Mutating an antibody Fv against a Salmonella serine protease

The target was a serine protease from Salmonella enterica, possibly just one domain of it: MSDGQLKDGTKGVKVDSVEKSSPAAQAGLQKDDVIIGVNRDRISSIAEMRKVMAAKPSIIALQVVRGNENIYLLLR

The starting antibody Fv, numbered sequentially along VH and along VL, was: VH: EVKLEESGAELVRPGASVTLSCAASGYSITEHRMHWVKQPPVGGLEWIGTLNFLFGRTAYNQNFKGRATLTADKSSSTAYMELRSLTSEDSAVYYCTREGLLVHDDLPSFAMDYWGQGTSVTVSS VL: DIQMTQSPSSLSASLGGKVTITCQSSQDIGNKIGWYQHKPGKGPRLLIHYASILQPDIPSRFSGSGSGRDYSFSISNLEPEDTATYYCLQNYNDIETFGAGTKLELK

Predicted starting complex, target first:
Amino acid sequence: MSDGQLKDGTKGVKVDSVEKSSPAAQAGLQKDDVIIGVNRDRISSIAEMRKVMAAKPSIIALQVVRGNENIYLLLR
Amino acid sequence: EVKLEESGAELVRPGASVTLSCAASGYSITEHRMHWVKQPPVGGLEWIGTLNFLFGRTAYNQNFKGRATLTADKSSSTAYMELRSLTSEDSAVYYCTREGLLVHDDLPSFAMDYWGQGTSVTVSS
Amino acid sequence: DIQMTQSPSSLSASLGGKVTITCQSSQDIGNKIGWYQHKPGKGPRLLIHYASILQPDIPSRFSGSGSGRDYSFSISNLEPEDTATYYCLQNYNDIETFGAGTKLELK
Repeated sequence: MSDGQLKDGTKGVKVDSVEKSSPAAQAGLQKDDVIIGVNRDRISSIAEMRKVMAAKPSIIALQVVRGNENIYLLLR
Repeated sequence: EVKLEESGAELVRPGASVTLSCAASGYSITEHRMHWVKQPPVGGLEWIGTLNFLFGRTAYNQNFKGRATLTADKSSSTAYMELRSLTSEDSAVYYCTREGLLVHDDLPSFAMDYWGQGTSVTVSS
Repeated sequence: DIQMTQSPSSLSASLGGKVTITCQSSQDIGNKIGWYQHKPGKGPRLLIHYASILQPDIPSRFSGSGSGRDYSFSISNLEPEDTATYYCLQNYNDIETFGAGTKLELK
């Protein structure tokens, strides 16, 4: 994971790789996806993602930009 | 049980400010954004803005930017909306509403799943 | 900001009939749209989310469809309690937009 940016300047967390059989892979996360939100908490950096995850949300819905599409992915 | 309890009716003069409250119970407020919605006596619903409790971030409808301020007190699970420089056009019912995370066949979605009963604001001279 | 054009503004329909309401967005919103019912004296009620997914307590005579910029909402087998104003709401980004609303009256 690294800090990333969309073509329109929107900041997020870029997925640099996805381990096979990981929860991220099972949810459908792919290399070069840009995560821009977790449960409608806007995130623009790895530091912000850590803050959301430290709150230990009961369900994790990723807001992801893949190419030109915004999609939601569910992590169990 | 999720409940949103809004503050009581307000009668205010033009030019004044009002602060409305919305007390949330039955869920973890840091997991859900809170929205505010205006229902004027004539016309349709108008989205005012949203508040993220965890980061304190807000977004506002341009029509209310500079006049509305959304805040929260996490310890009391209460959201607030301040409206300033009131005119007769601000006479309306104001709702708070929770943004739910809804899952259907492993597809997550977001929508306003719980609503307060509304607070009536009357601006009169 | 994303514009939502809801049509028609009002409807009059017969019990047992069917009505269809449309919302067109100014850009592709990826099914990030909900449909809400609002009756006087009550808070709005969520009916449908993600364009087509019905809330558990909502009768199956309510339905939603569409994609991209064009979305529809229908009520079949109309009942007297369906008299209300109906709204679409886009939540594609941080700035959300209601359609102008459709007032439904039963004859």

Every structure and every change in binding that follows came from prediction, with nothing measured.

We began with VH L54W, VH P108I, VH S109W and VL D94I, which together likely made the antibody a looser binder than the starting design. VH L54 had rested against target K51 and V52, and VH P108 against target A61, Y72 and L74. The other two positions had no lasting contact. The variant could not be placed reliably on the target, so although larger side chains may have crowded those surfaces, we could not blame any one mutation.

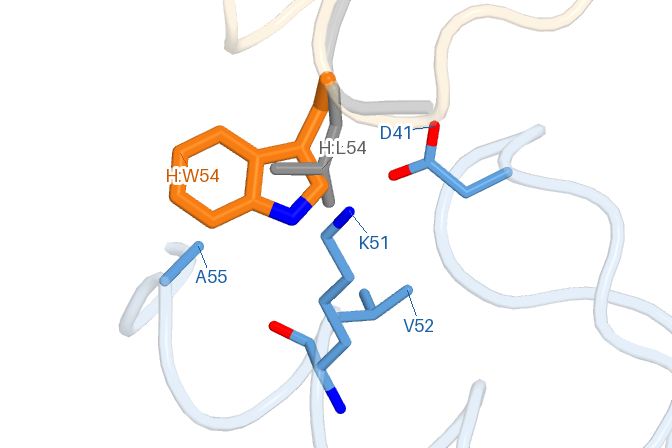
VH L54W, with the variant overlaid on the earlier design's pose, near target D41, K51, V52 and A55; the old side chain is gray, the new one orange and the target's residues blue. In every panel, a dashed line is a polar contact in that particular model; the discussion ignores those that don't recur across predictions.

VH D105N, placed in the starting design, seemed inconsequential for predicted binding. This position in CDR-H3 had no steady hold on the target as either aspartate or asparagine. Removing a negative charge that had no partner across the interface presumably left little to gain or lose, and we kept the aspartate.

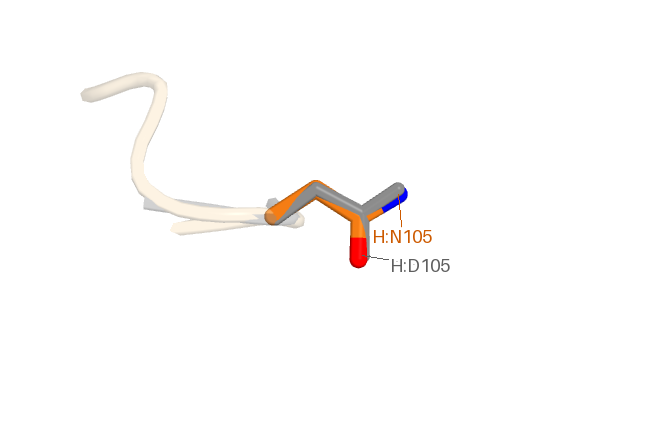
VH D105N, with no target residue near enough to be drawn.

Carrying VH N52Q, the antibody formed a predicted interaction that roughly matched that of the starting design. The asparagine, in CDR-H2, had hydrogen-bonded to target D41, whereas the longer glutamine reached the backbone of target R42. VH R33 picked up a hydrogen bond to the backbone of target R40. Meanwhile, VH E31 and VL N91 lost hydrogen bonds involving target S58 and R40, respectively, and VH F55 came away from target D41. Gains and losses apparently balanced, and the mutation was not retained.

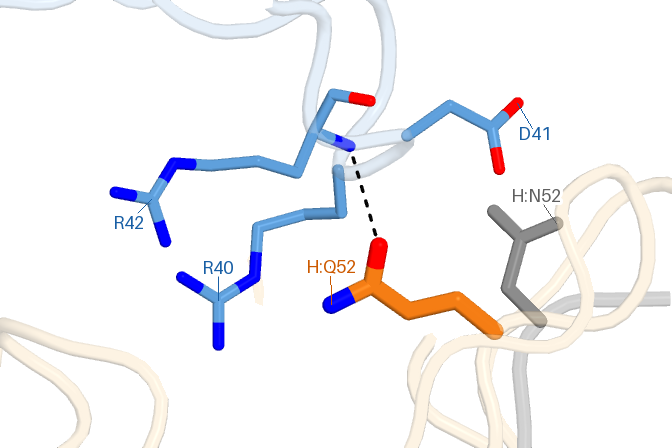
VH N52Q beside target R40, D41 and R42.

After VH T30H, predicted binding was more or less unchanged. Threonine at this CDR-H1 position only grazed target D41, and histidine did the same. The position probably lay too far out on the rim for the ring to be of use, so the starting design remained the best design so far.

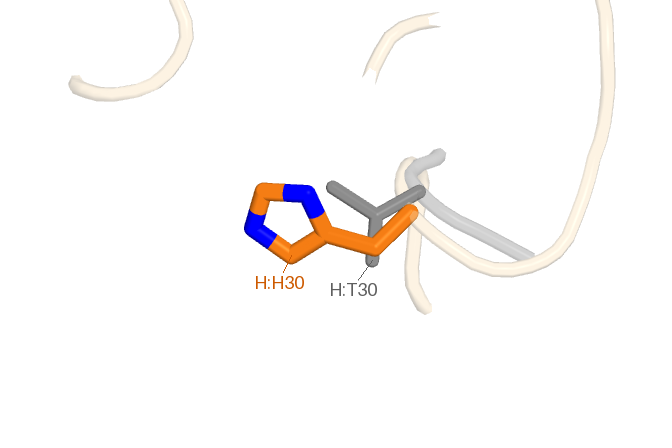
VH T30H, with no target residue within drawing range.

Next came VH V103I, VH F110W, VL G30S and VL K32D, which likely made a tighter binder than the starting design. Both VH mutations were in CDR-H3. Valine at 103 had touched target L74, and isoleucine extended to target I59 as well, while VH L101 lost its own contact with that residue. Tryptophan at 110 kept the phenylalanine's contacts with target N39, R40 and Y72 and added A61. In CDR-L1, VL K32D gave up a contact with target Y72, and VL position 30 stayed clear of the target.

Slightly larger hydrophobic side chains may have covered this largely nonpolar patch more completely, but the four mutations arrived together and none could claim the credit. All four were carried forward.

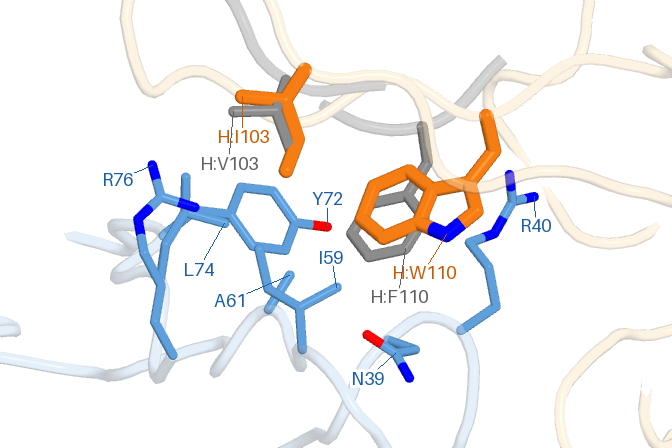
VH F110W and VH V103I among target N39, R40, I59, A61, Y72, L74 and R76.

In that new background, VH L54E appeared highly unfavorable to predicted binding. The leucine had lain against K51 and V52 on the target's helix, with a backbone hydrogen bond to K51. Glutamate merely brushed target A55. Its neighbors suffered too: VH F55 lost target I43 and E48, and VH R57 lost its salt bridge to target E48. New contacts from VH L101 to target I59 and from VL D32 to target Y72 did not compensate.

You might have expected an acid to pair with the target's lysine, but no such bridge formed. The leucine had probably been using the greasy stem of that lysine, together with the valine, as a hydrophobic surface. We kept the leucine.

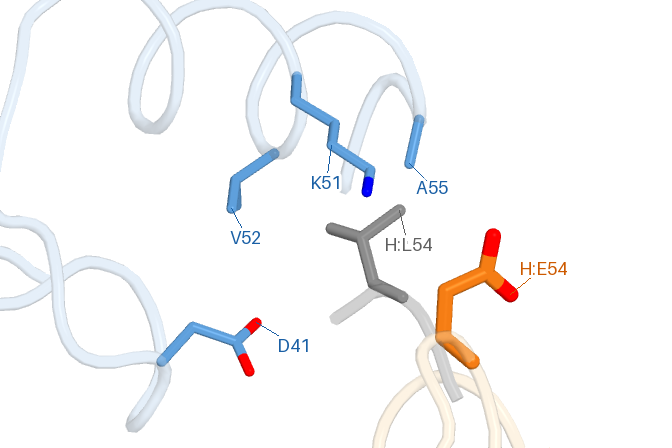
VH L54E near target D41, K51, V52 and A55.

With VH F53A, the modelled interaction was stronger than that of the best design so far. Neither phenylalanine nor alanine at this CDR-H2 position made steady contact with the target, and the differences appeared elsewhere. VH R33 gained a salt bridge to target D41 and a hydrogen bond to the backbone of target R40, and VH L101 recovered its contact with target I59. Removing the bulky ring may have let the neighboring loops settle more closely, although the contacts did not show how. The alanine joined the four earlier mutations in the best design so far.

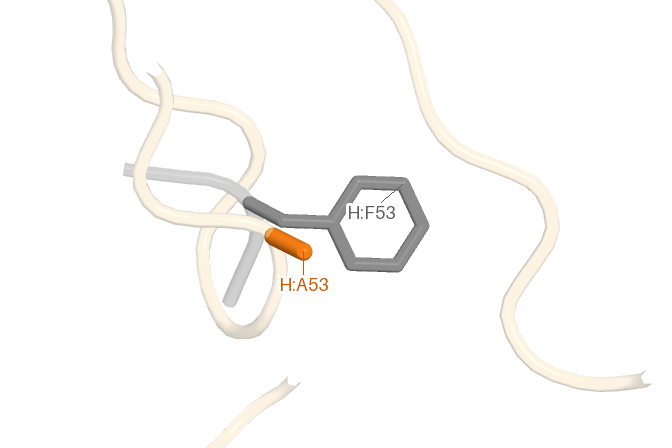
VH F53A, with no target residue close enough to appear.

Following VH R33L, predicted binding was reduced. The arginine, in CDR-H1, had sat close to the like charge of target R40, so a neutral replacement could have offered some relief. But it had also bonded to the backbone of that residue and paired with target D41. Leucine could do neither and made only glancing contact with target R40. VH R57 took up a salt bridge with target D41, yet the loss stood. The arginine's polar bonds were apparently worth more than any repulsion cost, and it stayed.

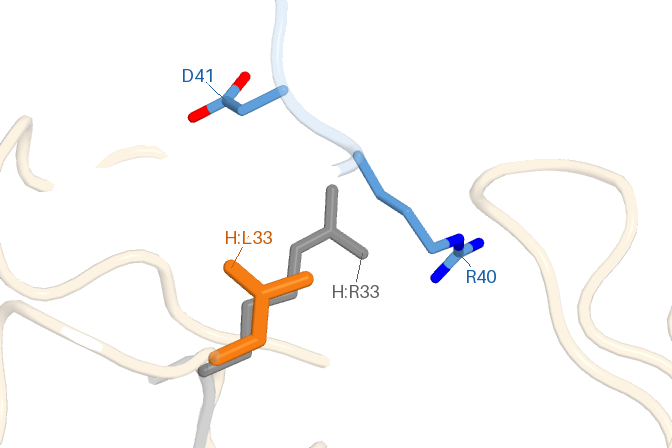
VH R33L next to target R40 and D41.

The combination of VH R33N, VH F55A, VH D106N and VL Y92E likely made a much looser binder than the best design so far. No dependable pose emerged, so we had only the old contacts to go on. VH D106 and VL Y92 had been marginal, skimming target L74 and R40, respectively. VH R33, however, had held target R40 and D41, and the ring of VH F55 had nestled among target I43, E48, K51 and V52. Shortening both side chains plausibly removed much of the grip, and the variant was set aside.

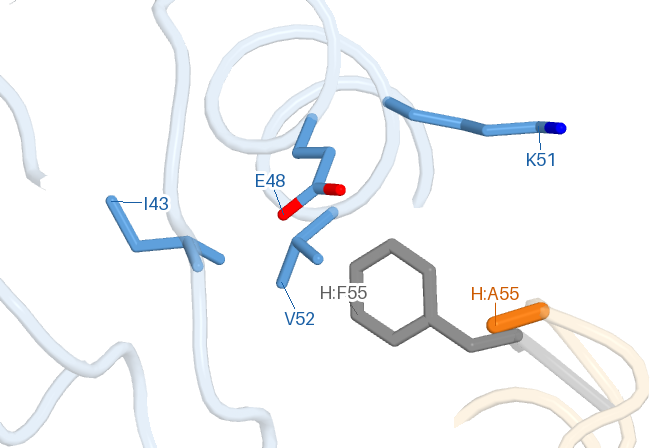
VH F55A with target I43, E48, K51 and V52.

Taken together, VH T30Y, VH R33H, VH L101K and VL Y92I seemed very unfavorable to predicted binding. Histidine at VH 33 still touched target R40 and hydrogen-bonded to target D41, but lacked the arginine's salt bridge and backbone bond. VH 101 moved from target I59 and I60 as leucine to target N39 and I59 as lysine. VH 30 lost its faint touch on target A55, and VL 92 remained peripheral. VH R57 also came near the like charge of target R42. A weaker polar anchor and a charge beside a hydrophobic patch could both have contributed, though this variant could not separate them. We kept none of the four.

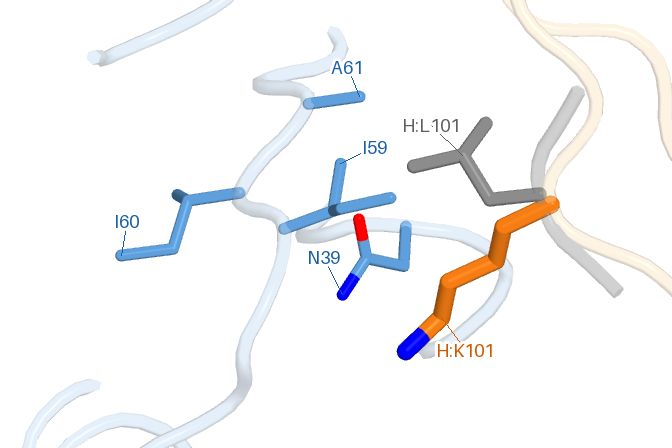
VH L101K among target N39, I59, I60 and A61.

Carrying VH F55Y, the antibody formed a far weaker predicted interaction than the best design so far. The only chemical addition was a hydroxyl group. The tyrosine still lay on target K51 and V52, but it lost target I43 and E48, and VH R33 lost its bonds to the backbone of target R40 and to target D41. I read this as a snug pocket with little room for a polar tip, where displacing the ring also disturbed the nearby polar network. The phenylalanine stayed.

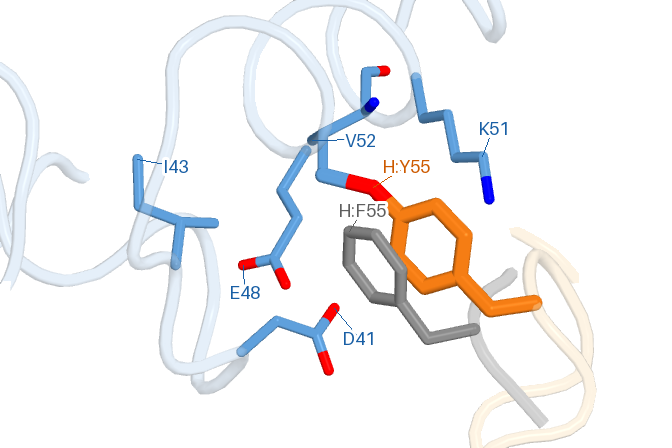
VH F55Y alongside target D41, I43, E48, K51 and V52.

Predicted binding after VH W110S was sharply reduced. Tryptophan had spanned target N39, R40, A61 and Y72, and serine offered only a hydrogen bond to target R40. VL D32 gained a salt bridge to that arginine and VH L101 reached target N39, while VH E99 and VH N52 lost their packing against target R40 and D41, respectively. The new polar bonds apparently could not replace a broad aromatic face. This argued for keeping a large ring here, although it did not tell us whether tryptophan alone had improved on the original phenylalanine.

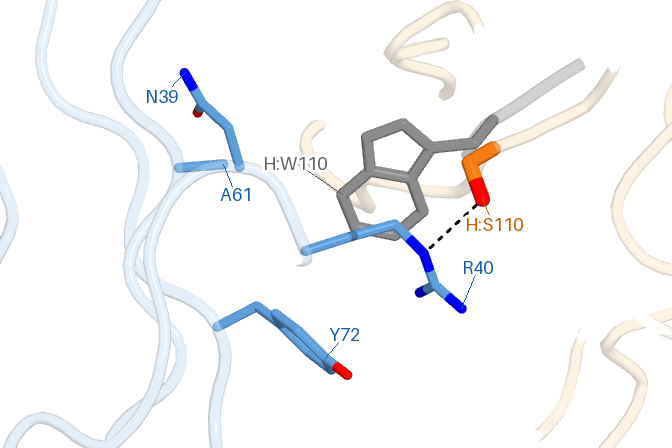
VH W110S with target N39, R40, A61 and Y72.

Introducing VH N52K, VH R57P, VH P108L and VH W110D likely left a far looser binder than the best design so far. All four positions had been engaged. VH N52 had bonded to target D41, VH R57 to target E48 and the backbone of target R42, and VH P108 and W110 had shared target A61 and Y72. The variant had no reliable placement. Proline could not supply the arginine's bonds, nor aspartate the tryptophan's surface, so CDR-H2 and CDR-H3 may have lost their hold together. Nothing was carried forward.

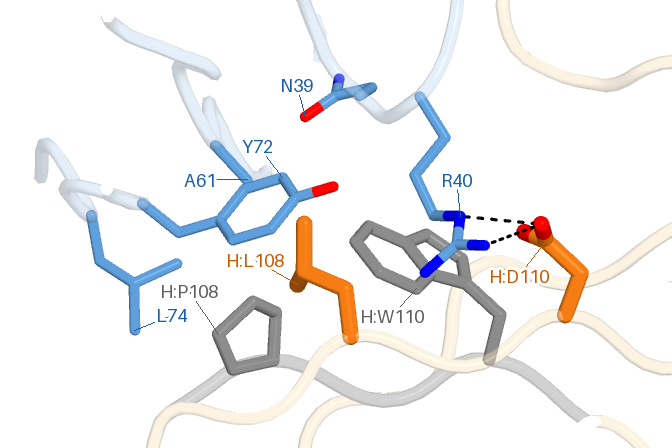
VH P108L and VH W110D near target N39, R40, A61, Y72 and L74.

It seemed that VH R33L, VH L101F, VH P108D and VL D94E, placed together in the best design so far, were strongly unfavorable to predicted binding. Again the pose was too uncertain to read. VH R33L had already been costly alone. In addition, a rigid ring replaced the leucine on target I59 and I60, and an acid replaced the proline on target A61 and Y72, which might have meant burying a charge. VL D94 had only skirted target R40. The individual costs stayed unresolved, and we moved on without these mutations.

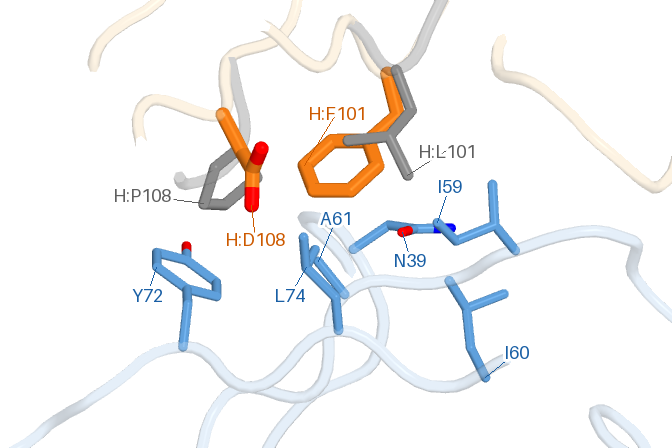
VH L101F and VH P108D, with the variant overlaid on the earlier design's pose, near target N39, I59, I60, A61, Y72 and L74.

With VH T30I, VH F55N, VH I103M and VH D106S, the computed interaction was much weaker than that of the best design so far, and no trustworthy pose was found. VH T30 and D106 had been at the fringes, by target A55 and L74, respectively, while VH I103 had covered target I59 and L74. Given what tyrosine had done at VH 55, I would suspect the small, polar asparagine in that pocket, but the variant did not isolate it. This set was dropped.

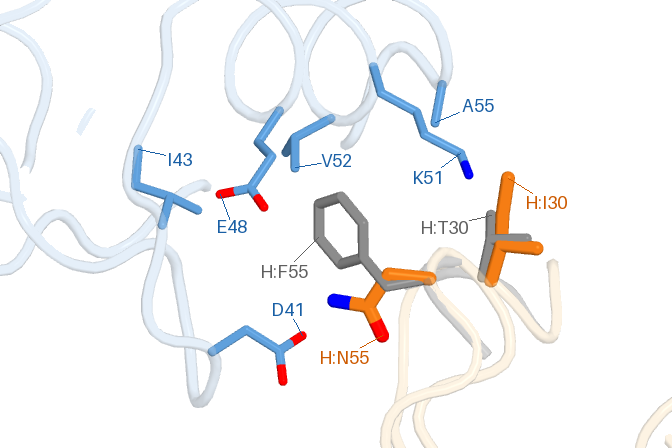
VH F55N and VH T30I near target D41, I43, E48, K51, V52 and A55.

After VH N52Y, VH L54Q, VH F55Q and VH R57Y, predicted binding was greatly reduced. These mutations rewrote the contact face of CDR-H2. Polar glutamines replaced the hydrophobic pair that had covered target K51 and V52, and tyrosines replaced the residues that had bonded to target D41, R42 and E48. With no credible pose, we could only infer that the loop no longer matched the target's pattern of polar and nonpolar surface. The best design so far stood.

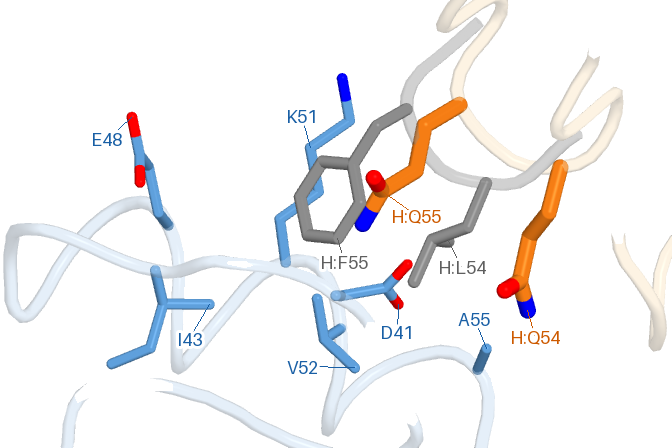
VH F55Q and VH L54Q near target D41, I43, E48, K51, V52 and A55.

On its own, VH N52K likely made a looser binder than the best design so far. In place of the asparagine's hydrogen bond to target D41, lysine formed a salt bridge with it and bonded to the backbone of target N39. But VH R33 lost its own bridge to target D41, and VH E99 and VH L101 lost packing against target R40 and I60, respectively. The lysine may simply have competed with the arginine for the same acid. That would fit the tolerance of neutral glutamine earlier, albeit in the starting background. We kept the asparagine.

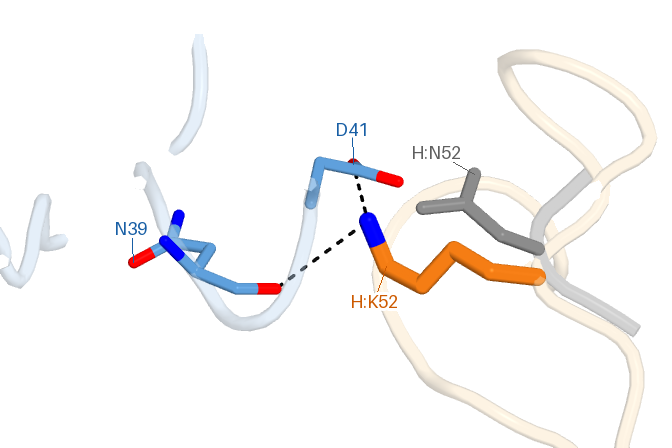
VH N52K beside target N39 and D41.

The best design overall therefore carried VH F53A, VH V103I, VH F110W, VL G30S and VL K32D. It was predicted to bind far better than the starting design, with a confidently modelled interface, and its sequence was: VH: EVKLEESGAELVRPGASVTLSCAASGYSITEHRMHWVKQPPVGGLEWIGTLNALFGRTAYNQNFKGRATLTADKSSSTAYMELRSLTSEDSAVYYCTREGLLIHDDLPSWAMDYWGQGTSVTVSS VL: DIQMTQSPSSLSASLGGKVTITCQSSQDISNDIGWYQHKPGKGPRLLIHYASILQPDIPSRFSGSGSGRDYSFSISNLEPEDTATYYCLQNYNDIETFGAGTKLELK

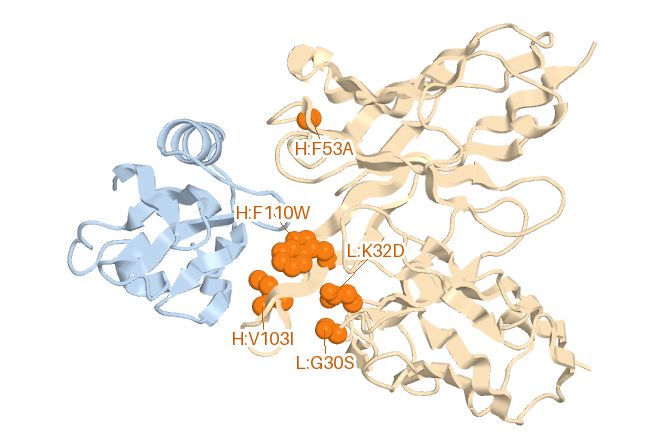
The whole final complex, with the target in pale blue, the antibody in pale orange and the side chains that differ from the start as orange spheres.

So what did this target want? On its helix, around K51 and V52, the predictions favored leucine at VH 54 and phenylalanine at VH 55, with a small residue beside them at VH 53. Across target I59, I60, A61, Y72 and L74, they favored a nonpolar CDR-H3 face made of VH L101, I103, P108 and W110. The large ring at VH 110 had the clearest support, since the others were only ever changed in groups.

Between those patches, the predictions favored matched polar partners for the target's loop: arginine at VH 33 and a neutral amide at VH 52 by target D41. VH E99 and VL E96 paired with target R40, VH R57 with target E48, and VH E31 bonded to target S58, though none of these was tested alone. The predictions argued against an acid at VH 54, even an added hydroxyl at VH 55, a small polar residue at VH 110, or a second positive charge competing for target D41. A new salt bridge did not pay when it came at the expense of the contacts already there.